Scientist: The target is an ABM domain-containing protein from Actinomycetes: MAEEIIVSGWMDYEPGDRHTMLAALVELGRRTREEEPGCLDYAMTADPTDERRIRVYEHWTSRQALDEHFATPHIKDFRTAVAGLTRVRVSLTAHTVAASHPMR

The starting nanobody, numbered sequentially along its chain, is: QVQLVESGGGMVQPGGSLRLSCAASGFTFSYSDMSWVRRAPGKGPEWVSTIFWYLGLTSYADSVKGRFTISRDNAKNTLYLQMNSLKPEDTALYYCATGPAEDADELAHWGQGTQVTVSS

Predicted complex (target, then binder):
Amino acid sequence: MAEEIIVSGWMDYEPGDRHTMLAALVELGRRTREEEPGCLDYAMTADPTDERRIRVYEHWTSRQALDEHFATPHIKDFRTAVAGLTRVRVSLTAHTVAASHPMR
Amino acid sequence: QVQLVESGGGMVQPGGSLRLSCAASGFTFSYSDMSWVRRAPGKGPEWVSTIFWYLGLTSYADSVKGRFTISRDNAKNTLYLQMNSLKPEDTALYYCATGPAEDADELAHWGQGTQVTVSS
């Protein structure tokens, strides 16, 4: 039985670069959600308390699904689109999900 | 335990190309940032390039931008460095290492290296 993976955390860019990076991430997310059946959720948002920060949340059906994501053509397109941007800092974690309960 | 084994080095004329490989084992390669570092004769370590596990984002030293391309194959636990338009100053022992490399002191594990020699 494949264990689900959650990727969460943040990436910091200079404020002008954050705007450009987020735009590229929105397009990456659209293709990811449309083309990858292993993607359960894919969300990148501007952090309202830090103008440099992008908050990251991804949810995958398995580790294999996440690994396959990194090899897709839309990841290659994304890398090209953001090649000139300078990452300032990053803190991201891949969590193996032990259990999940819906909350109401 | 972490093992990193570099290969693909050799002798090449200026303007030539080489592709380096690094076979990795003993850790979760797909969740690791990976770097290439080089050591020229009589010099300390110089960071060359890093590929991050997240999204495969990359960074390069100014001296190699546009000529070198770092890549990875998570299915094969292998890191690559494609080196084009090689110059004599690229002559060095090339290492792969775990971790983001902008500070070579922060790299946790290193391979034994593969020699690249660029001469006419």

All structures here are computed, so every effect on binding is a prediction rather than a measurement.

Should the binder mutation Y54R count as a gain in binding?

Colleague: No, it is predicted to lose binding. Binder Tyr54 lies against target Val7, Met11, Val56 and Leu92 and hydrogen-bonds to Glu58. Arginine gives no reliable binding pose, perhaps because its charge suits those hydrophobic neighbors poorly.

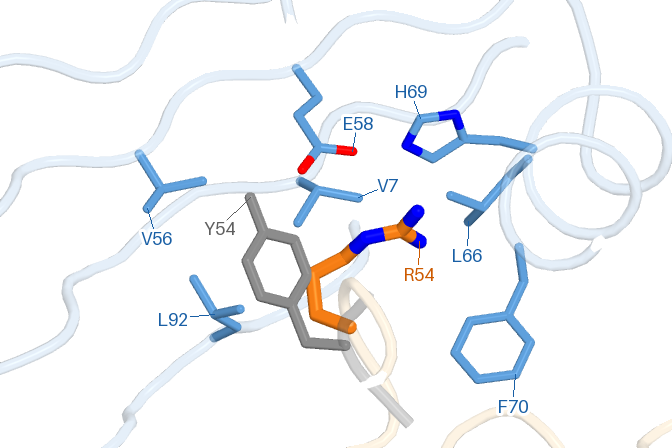
Y54R near target Val7, Glu58 and Leu92, with the old side chain gray, the new one orange and target residues blue. The close-ups each come from a single predicted structure, whose polar contacts are dashed; the text goes by what most predictions agree on, which may be fewer bonds.

Scientist: If we make T28S/Y31F/W53E/G56M, does binding suffer?

Colleague: Yes, predicted binding suffers, and the binder's placement becomes uncertain. Its Trp53 normally rests on target Val7, Phe70 and Ala94. Glutamate seems ill suited to that nonpolar patch, though any of the four mutations could contribute.

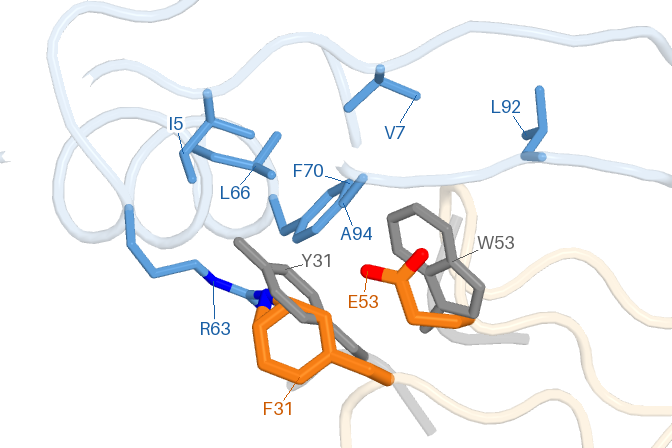
Y31F and W53E beside target Val7, Arg63, Phe70 and Ala94.

Scientist: What is the effect of S30D?

Colleague: None, in the prediction. Binder Ser30 only grazes target Arg63 and Asp67, while aspartate forms a salt bridge to Arg63. The cost of shedding water may offset that attraction. The starting design remains the running best.

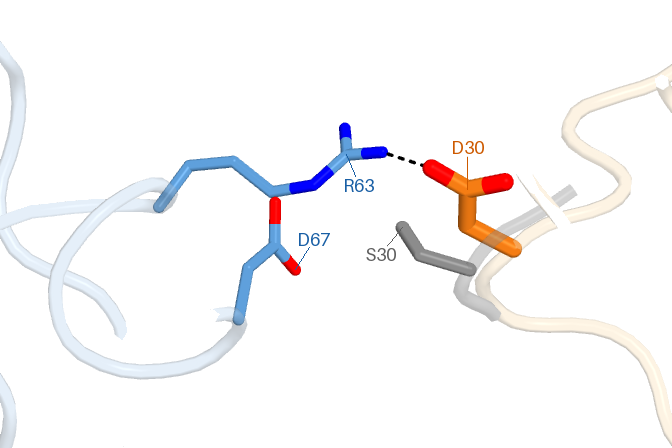
S30D with target Arg63 and Asp67.

Scientist: Is S30R/Y54L a gain-of-binding variant?

Colleague: No, it loses predicted binding and has no dependable pose. Leucine cannot reproduce binder Tyr54's hydrogen bond to target Glu58, and the new Arg30 might repel target Arg63. This round cannot separate the two.

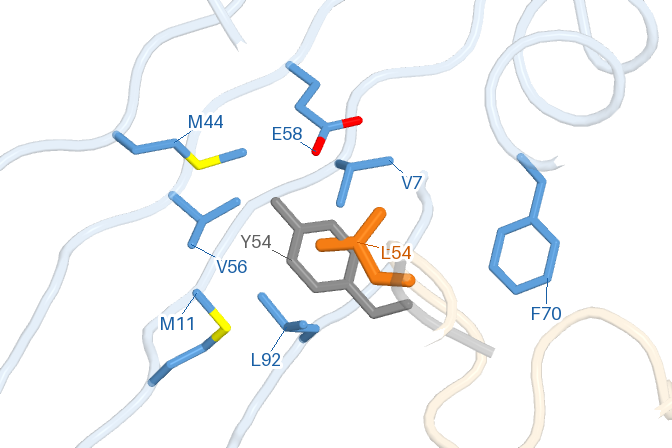
Y54L among target Val7, Met11, Glu58 and Leu92.

Scientist: Would F52Y/Y54F/L55I/E102D hurt binding?

Colleague: Yes, binding is expected to suffer. Each swap is conservative, yet no convincing complex emerges. Binder position 54 loses the hydroxyl that bonds to target Glu58, and isoleucine's branching at 55 may fit less well against target Leu28, Ile75 and Phe78.

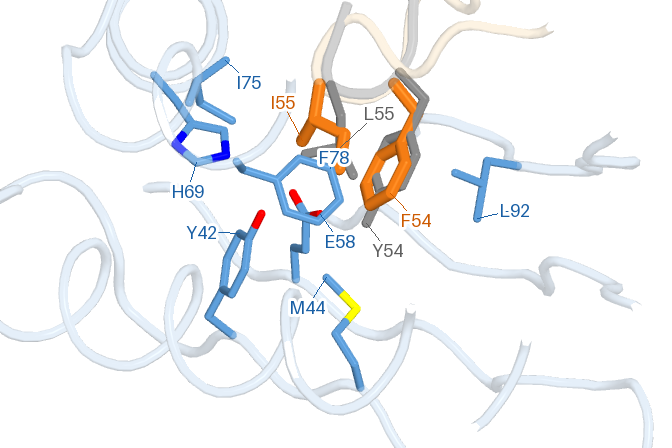
Y54F and L55I near target Glu58, Ile75 and Phe78.

Scientist: What verdict describes the consequence of F52L/A101S?

Colleague: Improvement, as modeled, making this the running best. Binder Leu52 keeps phenylalanine's contact with target Arg87 and adds Val90. The binder's Trp53 also reaches target Thr93, and its Ser59 hydrogen-bonds to target Arg87. Position 101 has no stable contact either way, so leucine is the likelier cause, though it is not tested alone.

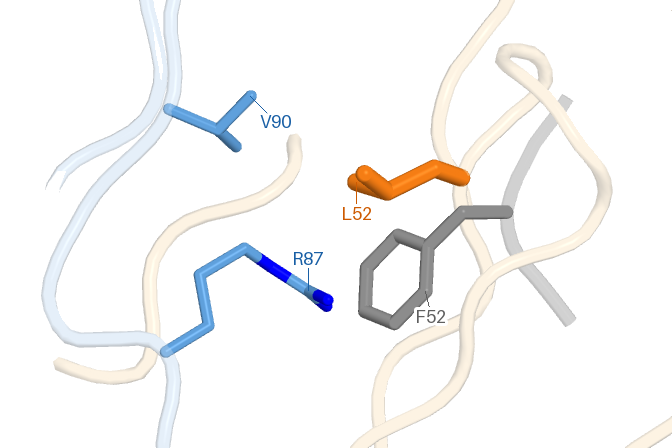
F52L beside target Arg87 and Val90.

Scientist: Building on that, does S30W/L52D/L55M/L57W gain binding?

Colleague: No, computed binding falls, with no trustworthy pose. The mutations remove binder Ser30, now hydrogen-bonded to target Arg63, put a charge beside target Val90 and add two bulky rings. Any of these could be responsible.

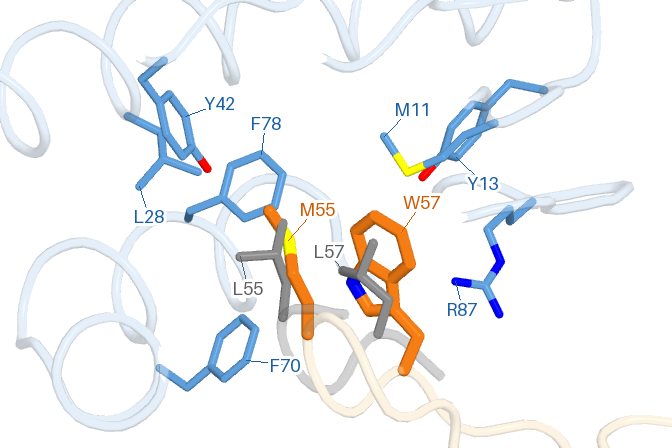
L55M and L57W near target Leu28, Phe70 and Phe78.

Scientist: If Y54N is made, does binding suffer?

Colleague: No, it is predicted to hold steady. Asparagine keeps the hydrogen bond to target Glu58 and the contact with Leu92, but gives up Val7, Met11 and Val56. Binder Leu55 also loses target Leu28 and Phe70. This suggests a neutral hydrogen-bonding group matters more here than the ring. The running best keeps tyrosine.

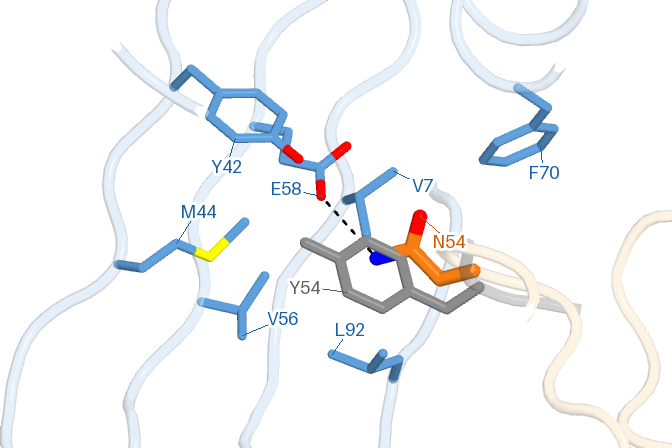
Y54N with target Val7, Glu58 and Leu92.

Scientist: Can you sum up L57D?

Colleague: Decline, by prediction. Binder position 57 trades its packing against target Phe78 for a salt bridge to Arg87. Other contacts shift both ways, with binder Trp53 gaining target Leu66 but losing Leu92 and Thr93. The charge pair apparently cannot repay the lost packing.

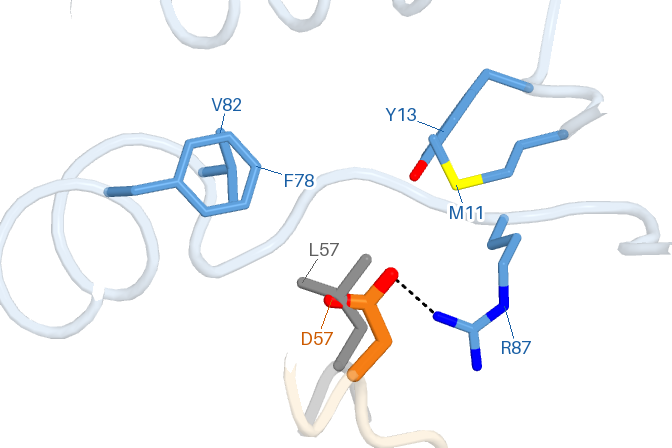
L57D near target Phe78, Val82 and Arg87.

Scientist: Should L52F/L57H be considered a gain?

Colleague: No, the predicted loss is large, and the pose is unresolved. The two binder leucines cover target Arg87, Val90 and Phe78. Phenylalanine at 52 is tolerated in the starting design, so the more polar histidine beside Phe78 may account for much of the damage.

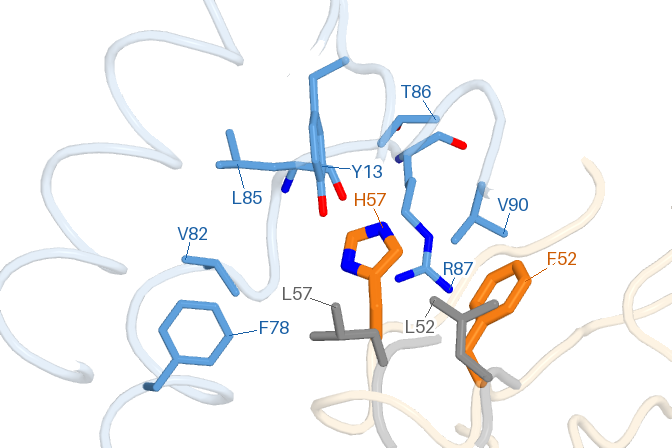
L57H and L52F beside target Phe78, Arg87 and Val90.

Scientist: Would binding suffer with T58Y?

Colleague: No, modeled binding actually improves, and Tyr58 joins the running best. Threonine only brushes target Arg87, whereas the larger tyrosine rests against Ala83. That added surface may explain the gain, even though binder Leu55 loses touch with target Leu28.

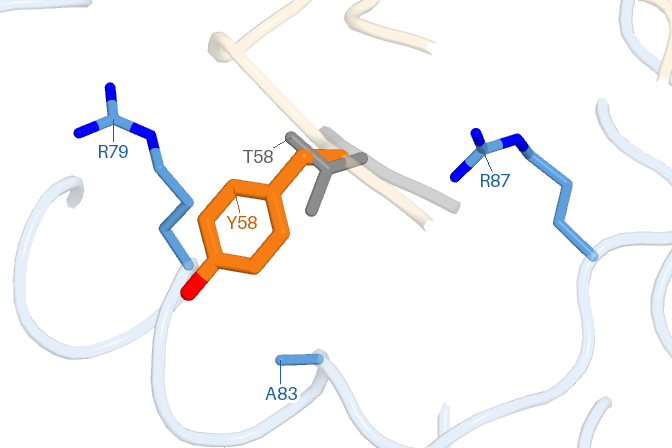
T58Y with target Arg79, Ala83 and Arg87.

Scientist: What is your word for Y31K/L52V/L57F/E102R?

Colleague: Decline, and a steep one in the prediction, with no credible pose. Binder Tyr31 hydrogen-bonds to target Arg63 and touches Ala94, so lysine could bring repulsion. The shorter valine at 52 might also fall short of target Val90, but neither effect is isolated.

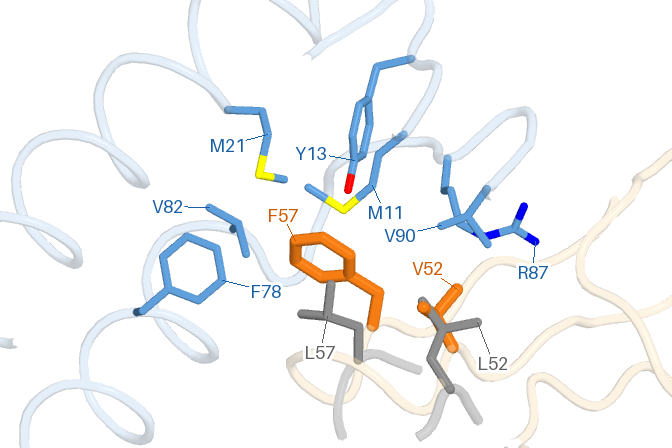
L57F and L52V near target Phe78, Arg87 and Val90.

Scientist: Does P100D qualify as a gain in binding?

Colleague: No, it is predicted to be neutral. Binder Pro100's contact with target Val90 gives way to a salt bridge with Arg87, while binder Glu106 loses its bridge to target Arg89. The exchanges seem to cancel, and proline stays.

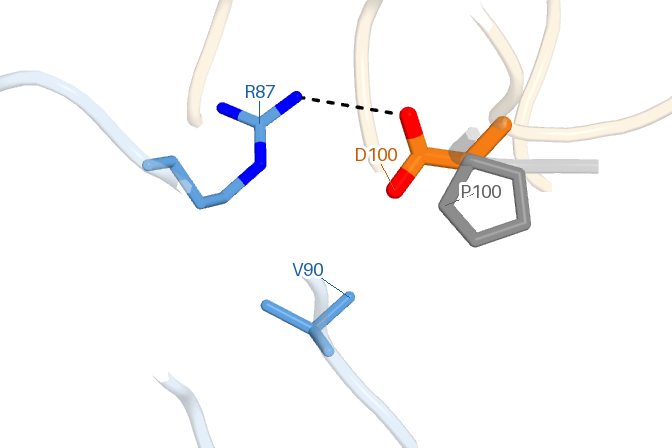
P100D beside target Arg87 and Val90.

Scientist: If we make Y31D/S32Y/L52F/P100D, is binding harmed?

Colleague: Yes, computed binding weakens. The new aspartates pair with target Arg63 and Arg87, and binder Tyr32 finds no lasting partner. However, binder positions 52 and 100 both leave target Val90, Trp53 loses target Thr93 and Ala94, and the binder's Glu106 bridge breaks. Again, salt bridges appear a poor substitute for packing.

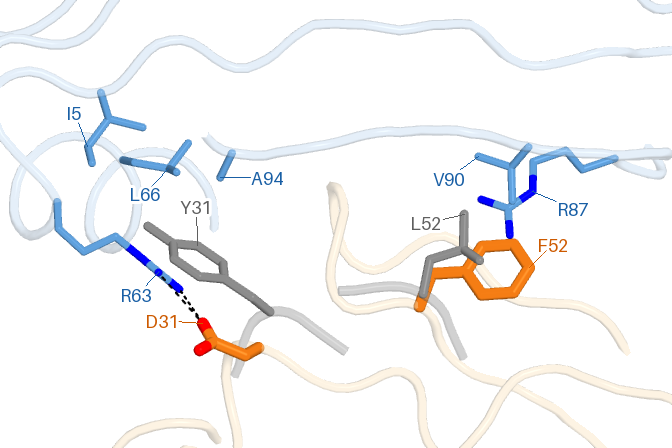
Y31D and L52F with target Arg63, Arg87, Val90 and Ala94.

Scientist: Describe the consequence of L55M.

Colleague: Improvement, in the model, so it enters the running best. Like leucine, binder Met55 touches target Phe70 and Phe78 and makes a backbone hydrogen bond with Arg79, but it also reaches Leu28 and Ile75. Its longer, flexible chain probably fills this pocket between helices better. Binder Tyr54 gains target Phe70, and binder Gly56 and Leu57 engage target Arg79. The earlier loss involving L55M therefore probably reflects its companions.

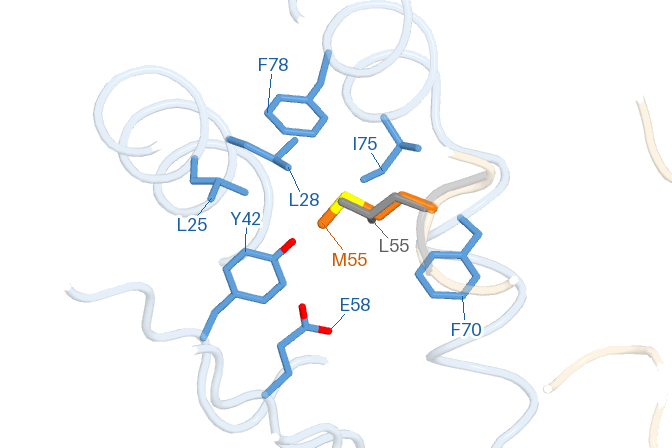
L55M among target Leu28, Phe70, Ile75 and Phe78.

Scientist: Is L52D alone a gain-of-binding variant?

Colleague: No, predicted binding drops sharply, and the binder cannot be placed reliably. Its Leu52 lies against target Arg87 and Val90. Despite the arginine's charge, this spot seems to need a nonpolar partner.

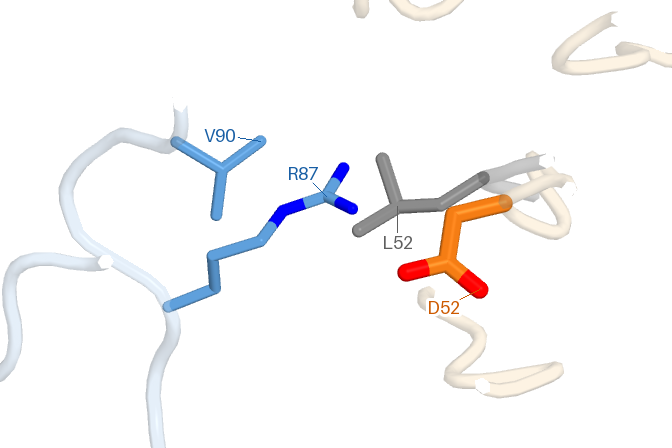
L52D near target Arg87 and Val90.

Scientist: Would T28D/S32T/Y58T/E102R weaken binding?

Colleague: No, binding is expected to improve, and this becomes the running best. Binder position 28, previously unengaged, forms a salt bridge to target Arg63. Binder Ser30 and Tyr31 lose their hydrogen bonds to that arginine, but Tyr31 now bonds to target Asp67 and touches Leu66.

Restoring binder Thr58 gives up packing with target Arg79 and Ala83, and binder Gly56 loses its backbone bond. The binder's Thr32 has no steady contact, and its Arg102 only skims target Thr86, Arg87 and Val88. The rearrangement around Arg63 is a plausible cause, but no single mutation can take the credit.

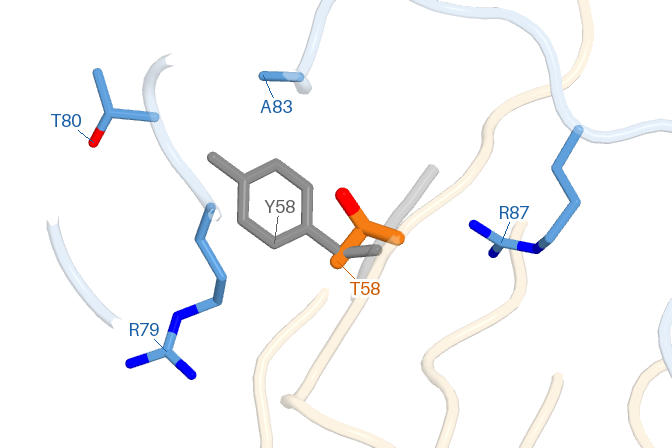
Y58T with target Arg79, Ala83 and Arg87.

Scientist: How does L52E/W53T come out?

Colleague: Decline, predicted to be severe. Binder Glu52 makes a salt bridge to target Arg87 but loses Val90. Binder Trp53 spans target Val7, Phe70, Leu92, Thr93 and Ala94, whereas threonine scarcely reaches Phe70. Both losses of hydrophobic surface probably matter.

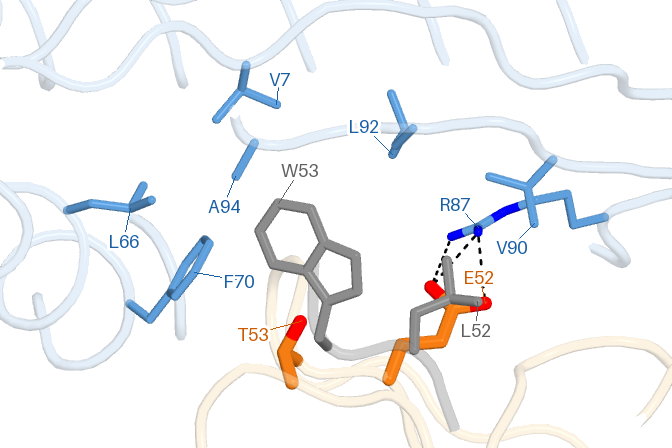
W53T and L52E near target Val7, Phe70, Arg87 and Val90.

Scientist: Should A104V count as a gain?

Colleague: No, predicted binding is about the same. Neither side chain at this binder CDR3 position makes a sustained contact with the target, and alanine stays.

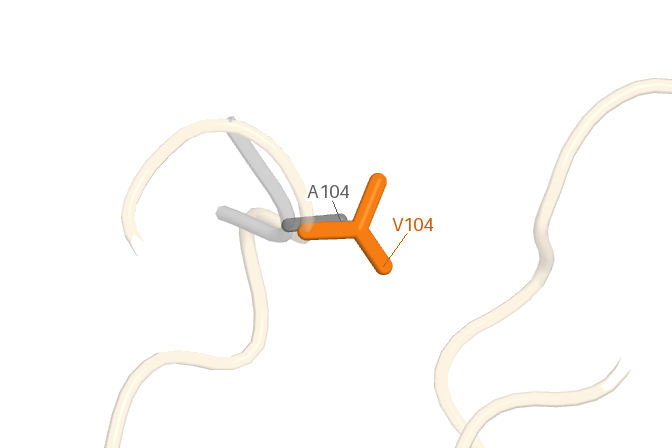
A104V, with no target residue close enough to draw.

Scientist: Which design is best overall?

Colleague: The one carrying T28D/S32T/F52L/L55M/A101S/E102R relative to the start. Its predicted binding is far better, and its interface is modeled with confidence: QVQLVESGGGMVQPGGSLRLSCAASGFDFSYTDMSWVRRAPGKGPEWVSTILWYMGLTSYADSVKGRFTISRDNAKNTLYLQMNSLKPEDTALYYCATGPSRDADELAHWGQGTQVTVSS

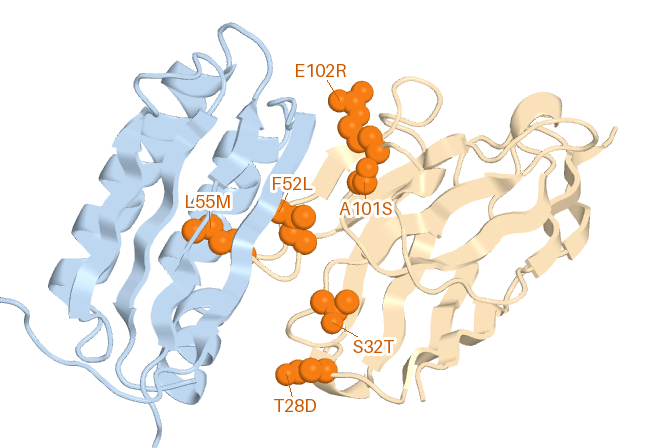
The final complex, with the target pale blue, the binder pale orange and side chains that differ from the start as orange spheres.

Scientist: So what does this target want from a binder?

Colleague: The predictions favor a largely hydrophobic CDR2. That means leucine at 52 against target Arg87 and Val90, tryptophan at 53 across target Val7, Phe70 and the Leu92 strand, methionine at 55 between the target's helices, and leucine at 57 on target Phe78. Binder position 54 does best with a neutral hydrogen-bond donor for target Glu58, either tyrosine or asparagine.

Around that core, the favored design pairs its Asp28 with target Arg63, lays its Tyr31 against target Leu66 and Asp67, and rests its Pro100 on target Val90. The predictions argue against charged side chains at binder positions 52, 53, 54 and 57, and against shrinking Trp53, although the evidence at 53 comes only from combined mutations. Salt bridges look acceptable at the rim, but bring no predicted gain where they replace hydrophobic packing.